# Side-chain swaps in a nanobody directed at TusC

Target, the sulfurtransferase complex subunit TusC from Oceanospirillaceae: MNAQRSVLVLNQSAPYGSASARESLDVVLTCSIFDMPVSLLFAGDGVYQLTKEQNGSAVGQKTLEAMLSALPMYDVDSIYVTRNDLINSGLQESDLALPVQVIENDRLPELIKQHSTVLTF

Starting binder, a 119-residue nanobody (VHH): EVQLVESGGGLVQPGGSLTLSCAASGFTVSDYMMAWYRQAPGKKRELVAGIGDDGETGYMDSVKGRFTISRDNAKNSVYLQMNSLRAEDTAVYYCAALDLSSRDGRQYWGQGTLVTVSS

Folding the sequences together gives this model.
Amino acid sequence: MNAQRSVLVLNQSAPYGSASARESLDVVLTCSIFDMPVSLLFAGDGVYQLTKEQNGSAVGQKTLEAMLSALPMYDVDSIYVTRNDLINSGLQESDLALPVQVIENDRLPELIKQHSTVLTF
Amino acid sequence: EVQLVESGGGLVQPGGSLTLSCAASGFTVSDYMMAWYRQAPGKKRELVAGIGDDGETGYMDSVKGRFTISRDNAKNSVYLQMNSLRAEDTAVYYCAALDLSSRDGRQYWGQGTLVTVSS
């Protein structure tokens, strides 16, 4: 009865220069195979993980994009990006490689409270 | 110091079976979500199976029905029983621990054990 764990994965890191983006997706997939409710929130430099065309390494970026695009097949469809971070990055929803839910920043505390665990990457 | 040590890898014929072991020190395996990943030559690391801190198990479709993850709390160890092995199961297998109680999502990894499925 008290085993209903829900996880919010907060991605704040750019896709280059670290393994944080890939590690966060490994966590998301691991949680999903246990039918644990999991949501992804992209903020800060993390919004760049969602872009369609990137100037960096095409091989690394294509792997990340492929993993992100597969998430709905594992019933992970609660994927959020903050309005302010999308705007501050110079991106529009049409620039993104997959459909996301754009969340207004004043709704972030409510989203966070809906989850028993928050993991930051 | 947290440490995960995999063992049990080797050469096996297609259709064969193999049991991998992961011995943990520096933490209690039942406090963590434990998982097996694998990395085939020239490919990216992929999730295989997991066991939660509550003991619930999960499997990727490619191994479901053939692989079984289990945990022995007395030995502080996690196992992967692999049956009906195929050439595509050839990979280095890694044991991982995920700490869901920390806000930084800390992960621990072993050094890996090689499984080769070949005639």

The site on the target had a helical face, carrying E23, D26, V27, T30, I33 and F34, beside a C-terminal strand running from T117 to F121. Target R5, V7, M36, I112, H115 and S116 lay around these elements. Residues are numbered sequentially along each chain, without antibody conventions.

All structures, and all verdicts on whether binding rose, fell or held, were computed rather than measured. Each candidate was made from the best design so far, called the parent. The starting nanobody could not be placed on the target with confidence.

## The binding loops and target F34

Where G58Q was made in CDR2, the binder's predicted affinity climbed sharply. The complex now had a defined arrangement, with Q58 resting against target I33 and F34. Glycine has no side chain, so the methylene groups of glutamine plausibly supplied missing cover for this hydrophobic pair. This candidate became the parent.

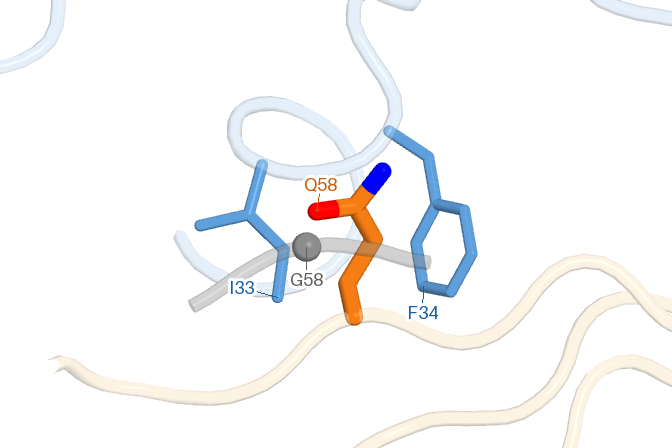
G58Q beside target I33 and F34, with the old side chain gray, the new one orange and target residues blue. In every panel, a dashed line is a polar contact in that particular model; only those that persist from model to model count as bonds in the text.

D53I in CDR2, with L98M and R103Y in CDR3, greatly weakened predicted binding. In the parent, D53 formed a salt bridge with target R5, L98 lay against target V27, and R103 hydrogen-bonded to the backbone of target I112, H115 and V118. The candidate had no reliable placement. Isoleucine cannot form a salt bridge, which may have mattered, but the effects of the three swaps could not be separated.

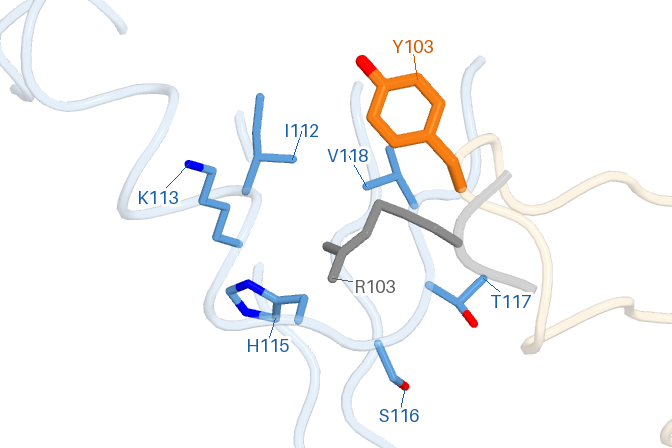
R103Y overlaid on the parent complex, near target I112, H115 and V118.

With M33L in CDR1 and G52R in CDR2, the candidate was predicted to outperform the parent. M33 had touched target F34 and M36, whereas the branched L33 met target T30 and F34. G52 had only grazed target F34, but R52 lay against it and hydrogen-bonded to its backbone. Fuller enclosure of that ring may have outweighed the new arginine's closeness to the like charge of target R5. Both swaps were carried forward, their separate contributions unknown.

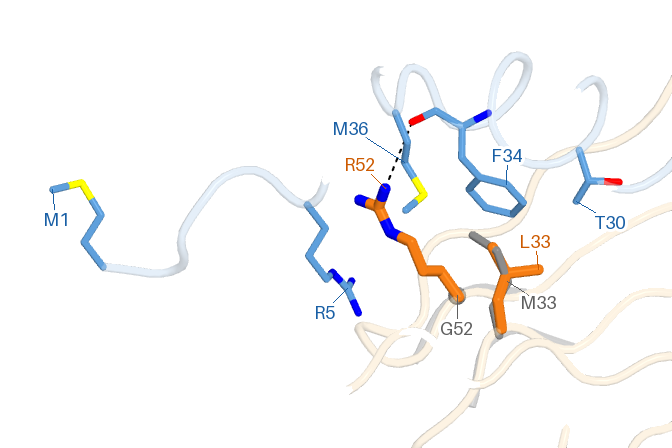
M33L and G52R with target R5, T30, F34 and M36.

## The terminal strand and the adjoining helix

Where R103H was made in CDR3, modelled affinity was essentially preserved. In this parent, the backbone of R103 paired with those of target S116 and V118. H103 kept the bond to target V118, bonded to the backbone of target I112 and H115, and leaned on target I112 and S116. The exchange appeared to be an even one, and the parent was retained.

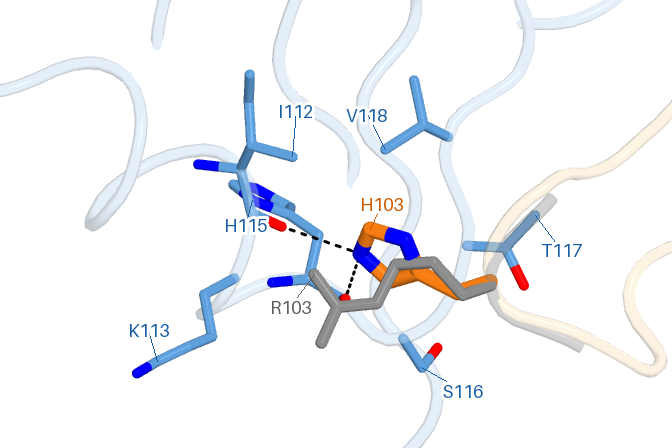
R103H with target I112, H115, S116 and V118.

The CDR2 swaps I51L and R52Y severely weakened computed binding. I51 had made only glancing contact with target F34, while R52 had given it both packing and a backbone hydrogen bond. No dependable complex emerged for the candidate. A rigid tyrosine may have been unable to follow the path of the flexible arginine, although an effect of I51L on the loop's shape could not be excluded.

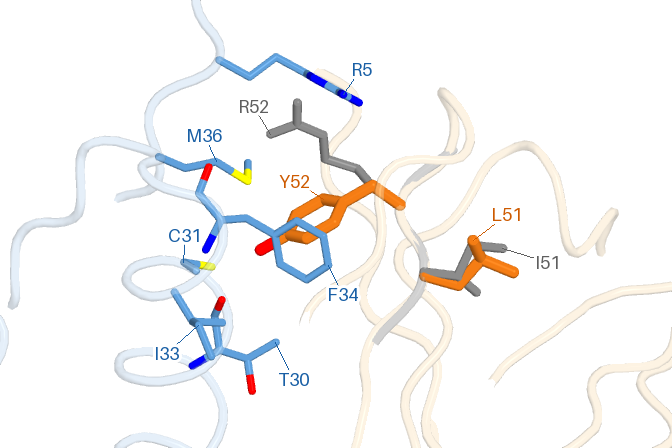
R52Y and I51L overlaid on the parent complex, near target R5, I33 and F34.

With Q107F in CDR3, the candidate was expected roughly to match the parent as a binder. Q107 had hydrogen-bonded to the backbone of target T120 and touched target F121; the phenylalanine lay instead on target D26 and V27. Contact with target L119 passed from binder L100 to L98, and binder W109 lost its packing against target E23. New contact with the helix seemed only to offset the losses, and the swap was not kept.

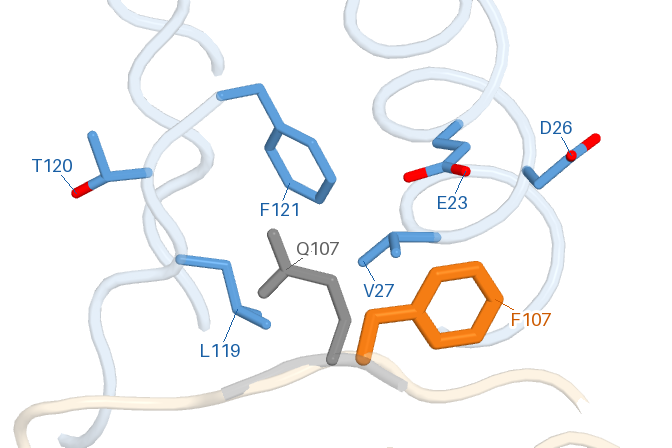
Q107F with target D26, V27, T120 and F121.

Where L98F and G105F were made in CDR3, predicted affinity fell steeply. L98 had rested on target V27, and G105 had paired backbone to backbone with target V118. The candidate could not be positioned reliably. Either ring might have crowded a loop that ran close against the target, but neither was tested alone.

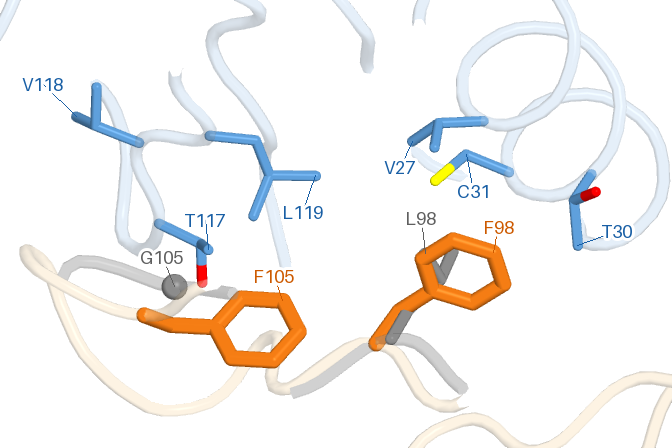
G105F and L98F with target V27, T30, V118 and L119.

G50S in CDR2, with L100P and S102H in CDR3, greatly weakened modelled binding and left the binder's position uncertain. G50 had scarcely reached target F34. L100, however, had nestled among target V7, M36, T117 and L119, and both L100 and S102 had made backbone hydrogen bonds to target T117. Proline lacks an amide hydrogen and restricts the backbone, so disrupted pairing with the strand was one plausible explanation, though the other swaps may have contributed.

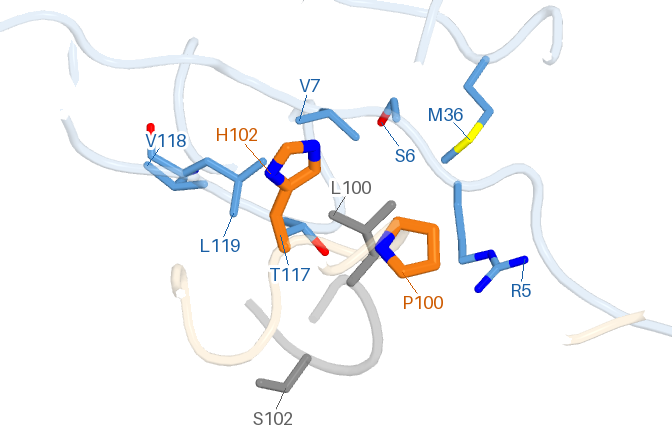
L100P and S102H overlaid on the parent complex, near target V7, M36, T117 and L119.

With D104Y in CDR3, the candidate was predicted to bind about as well as the parent. The aspartate had only brushed target V118, whereas the tyrosine packed against it. An aromatic ring suits a valine neighbour, but this added contact brought no evident benefit, and the parent stayed.

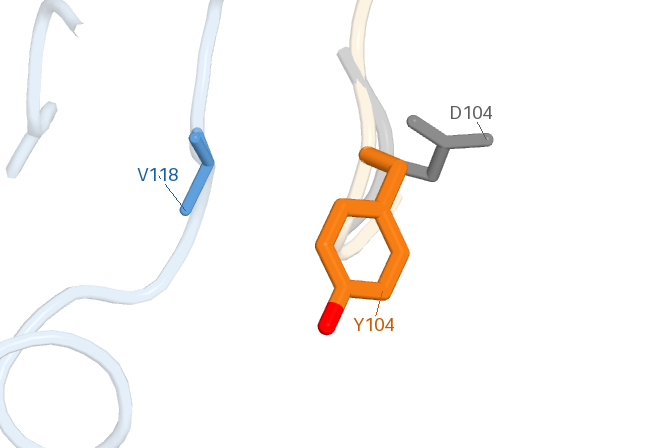
D104Y beside target V118.

Where L33Y in CDR1 was combined with L98M and R103Y in CDR3, computed affinity dropped sharply. The parent had set L33 against target T30 and F34, L98 against target V27, and R103 along the backbone of target S116 and V118. The candidate yielded no trustworthy arrangement. L98M and R103Y had now appeared together in two large predicted losses, which cast suspicion on the pair without isolating either or clearing L33Y.

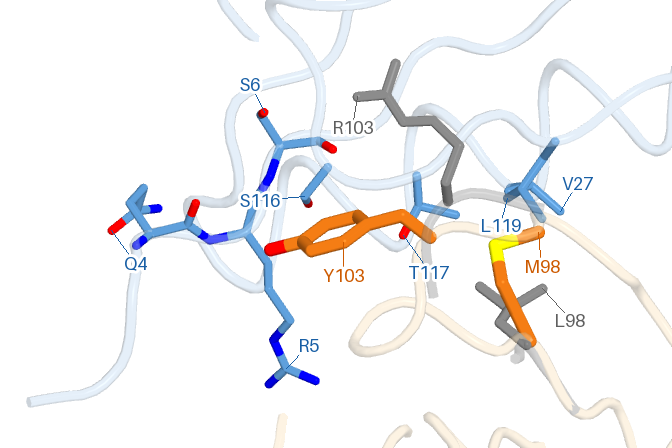
R103Y and L98M overlaid on the parent complex, near target R5, V27, S116 and T117.

T57W in CDR2, with S102Q and G105A in CDR3, weakened predicted binding by a wide margin. Position 57 hardly touched target F34 with either side chain. Q102 lost the backbone hydrogen bond to target T117, while A105 kept the bond to target V118 and added contact with target L119. Binder L98 shifted from target V27 to L119, and binder L100 lost target V7 and L119. The pattern suggested a poorer seating of CDR3, attributable to no single swap.

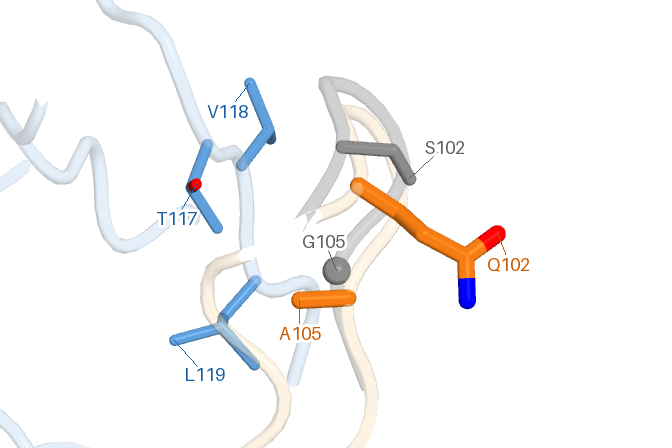
G105A and S102Q with target T117, V118 and L119.

With L100Y and Q107N in CDR3, the candidate approximately matched the parent in modelled binding. Y100 retained the contacts with target M36 and T117, but traded target V7 and L119 for packing and a backbone hydrogen bond with target R5. The shorter N107 left target T120 and F121 for V27, and binder L98 picked up target L119. These exchanges may have balanced out, and neither swap was adopted.

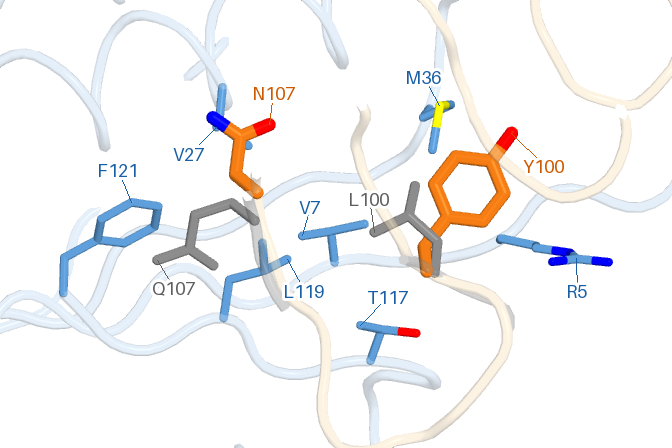
L100Y and Q107N with target R5, V27, M36, T117 and F121.

## CDR1 and CDR2 at the end of the helix

Where L33F was made in CDR1, the binder's predicted affinity declined. Leucine had touched target T30 and F34; phenylalanine reached target R5, F34 and M36. Binder L98 gained contact with target L119, and binder Q107 with target V27, but R52 and Q107 lost their hydrogen bonds to the backbone of target F34 and T120, respectively. The larger ring probably shifted the binder enough that extra packing came at the expense of hydrogen bonding.

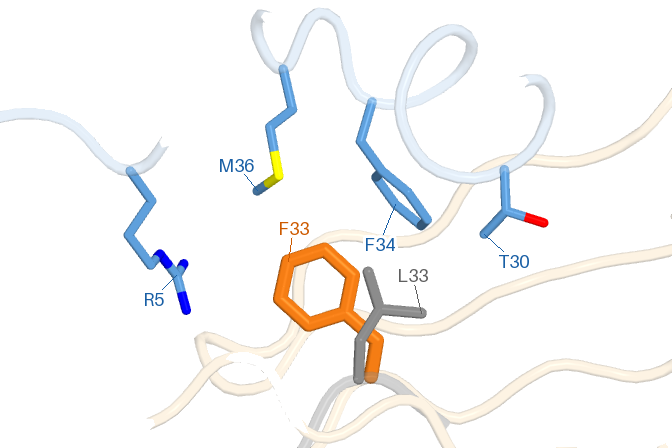
L33F with target R5, T30, F34 and M36.

E56I in CDR2 left computed binding effectively unchanged. Glutamate and isoleucine both lay against target F34, suggesting that this contact needed some aliphatic surface and depended little on charge. The parent kept E56.

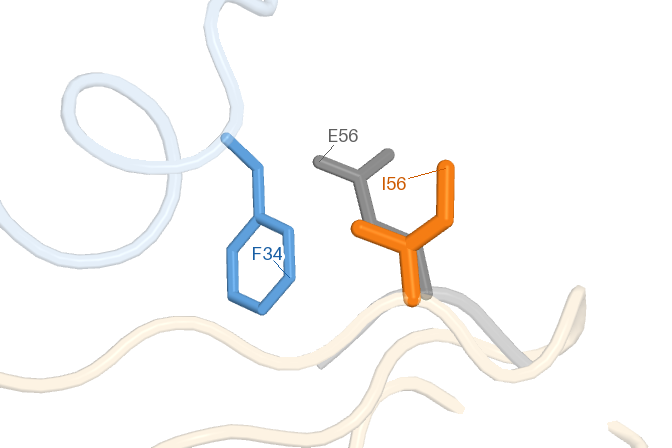
E56I beside target F34.

With T57I and Q58G in CDR2 and Q107L in CDR3, the parent was predicted to remain the better binder. Position 57 stayed at the fringe of target F34, and the return to G58 removed most of the contact with target I33 and F34. L107 met target V27 in place of T120 and F121, while binder L100 lost target V7 and L119. Given the earlier effect of G58Q, its reversal was a likely contributor, although it was not isolated here.

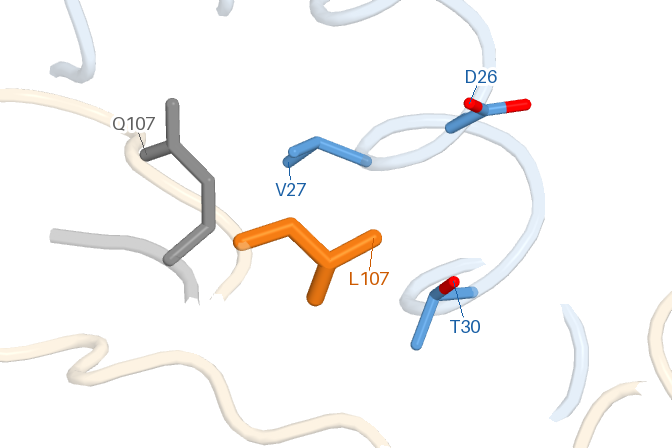
Q107L near target D26, V27 and T30, with the parent overlaid on the candidate's complex.

## CDR3 between target I112 and F121

Where R103H, D104W and Q107L were made together in CDR3, predicted affinity climbed. H103 again kept the backbone pairing with target V118, bonded to the backbone of target I112 and H115, and rested on target I112 and S116. W104 covered target I112 and V118, where the aspartate had merely skimmed the latter. L107 gave up the hydrogen bond to target T120 but spanned target E23, V27 and F121. Contact with target L119 passed from binder L100 to L98.

Broader hydrophobic cover on both sides of the strand pairing may have explained the gain. R103H alone had been neutral, and neither of the other swaps was tested singly, so the credit belonged to the combination. All three were kept.

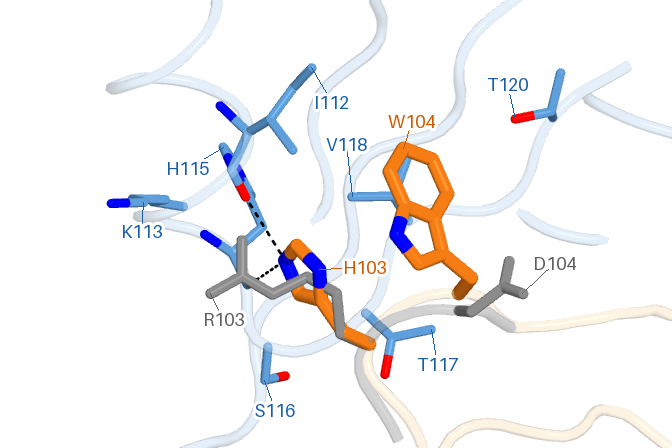
R103H and D104W with target I112, H115, S116 and V118.

## The interface as a whole

The best design carried M33L, G52R, G58Q, R103H, D104W and Q107L. It was predicted to bind far better than the starting nanobody, and its interface was modelled with confidence.

Final sequence: EVQLVESGGGLVQPGGSLTLSCAASGFTVSDYLMAWYRQAPGKKRELVAGIRDDGETQYMDSVKGRFTISRDNAKNSVYLQMNSLRAEDTAVYYCAALDLSSHWGRLYWGQGTLVTVSS

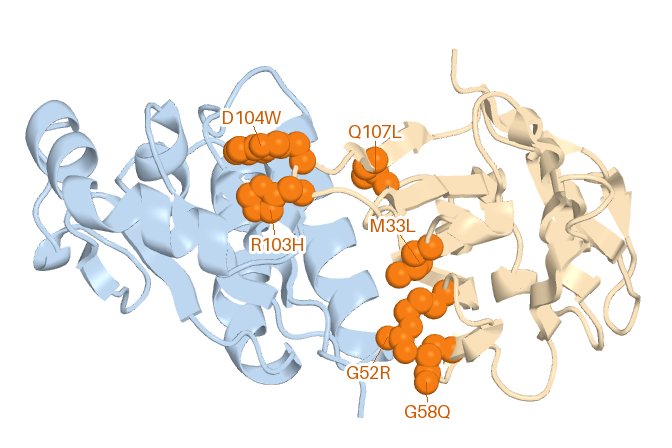
The final complex, with the target pale blue, the binder pale orange and side chains differing from the start as orange spheres.

The predictions favored a binder that surrounded target F34 and paired with the terminal strand. At the helix, Q58 had the clearest individual support, covering target I33 and F34. A medium-sized aliphatic L33 and a long, flexible R52 were favored as a pair. Binder D53 supplied a counter-charge for target R5, and framework residues Y37, L47 and W109 lined the helix, although these three were never varied.

Along the strand, the preferred CDR3 made backbone hydrogen bonds to target T117 and V118 through L100, S102, H103 and G105. It kept small residues at 102 and 105 and leucine at 98, and combined H103 with a large aromatic at 104 and an aliphatic side chain at 107. Binder positions 56, 104 and 107 tolerated single hydrophobic swaps without gaining from them.

The predictions disfavored glycine at binder position 58 and phenylalanine at 33. With less certainty, because the swaps came in groups, they also argued against removing the charge at 53, placing tyrosine at 52 or 103 or proline at 100, replacing L98, and enlarging 102 or 105.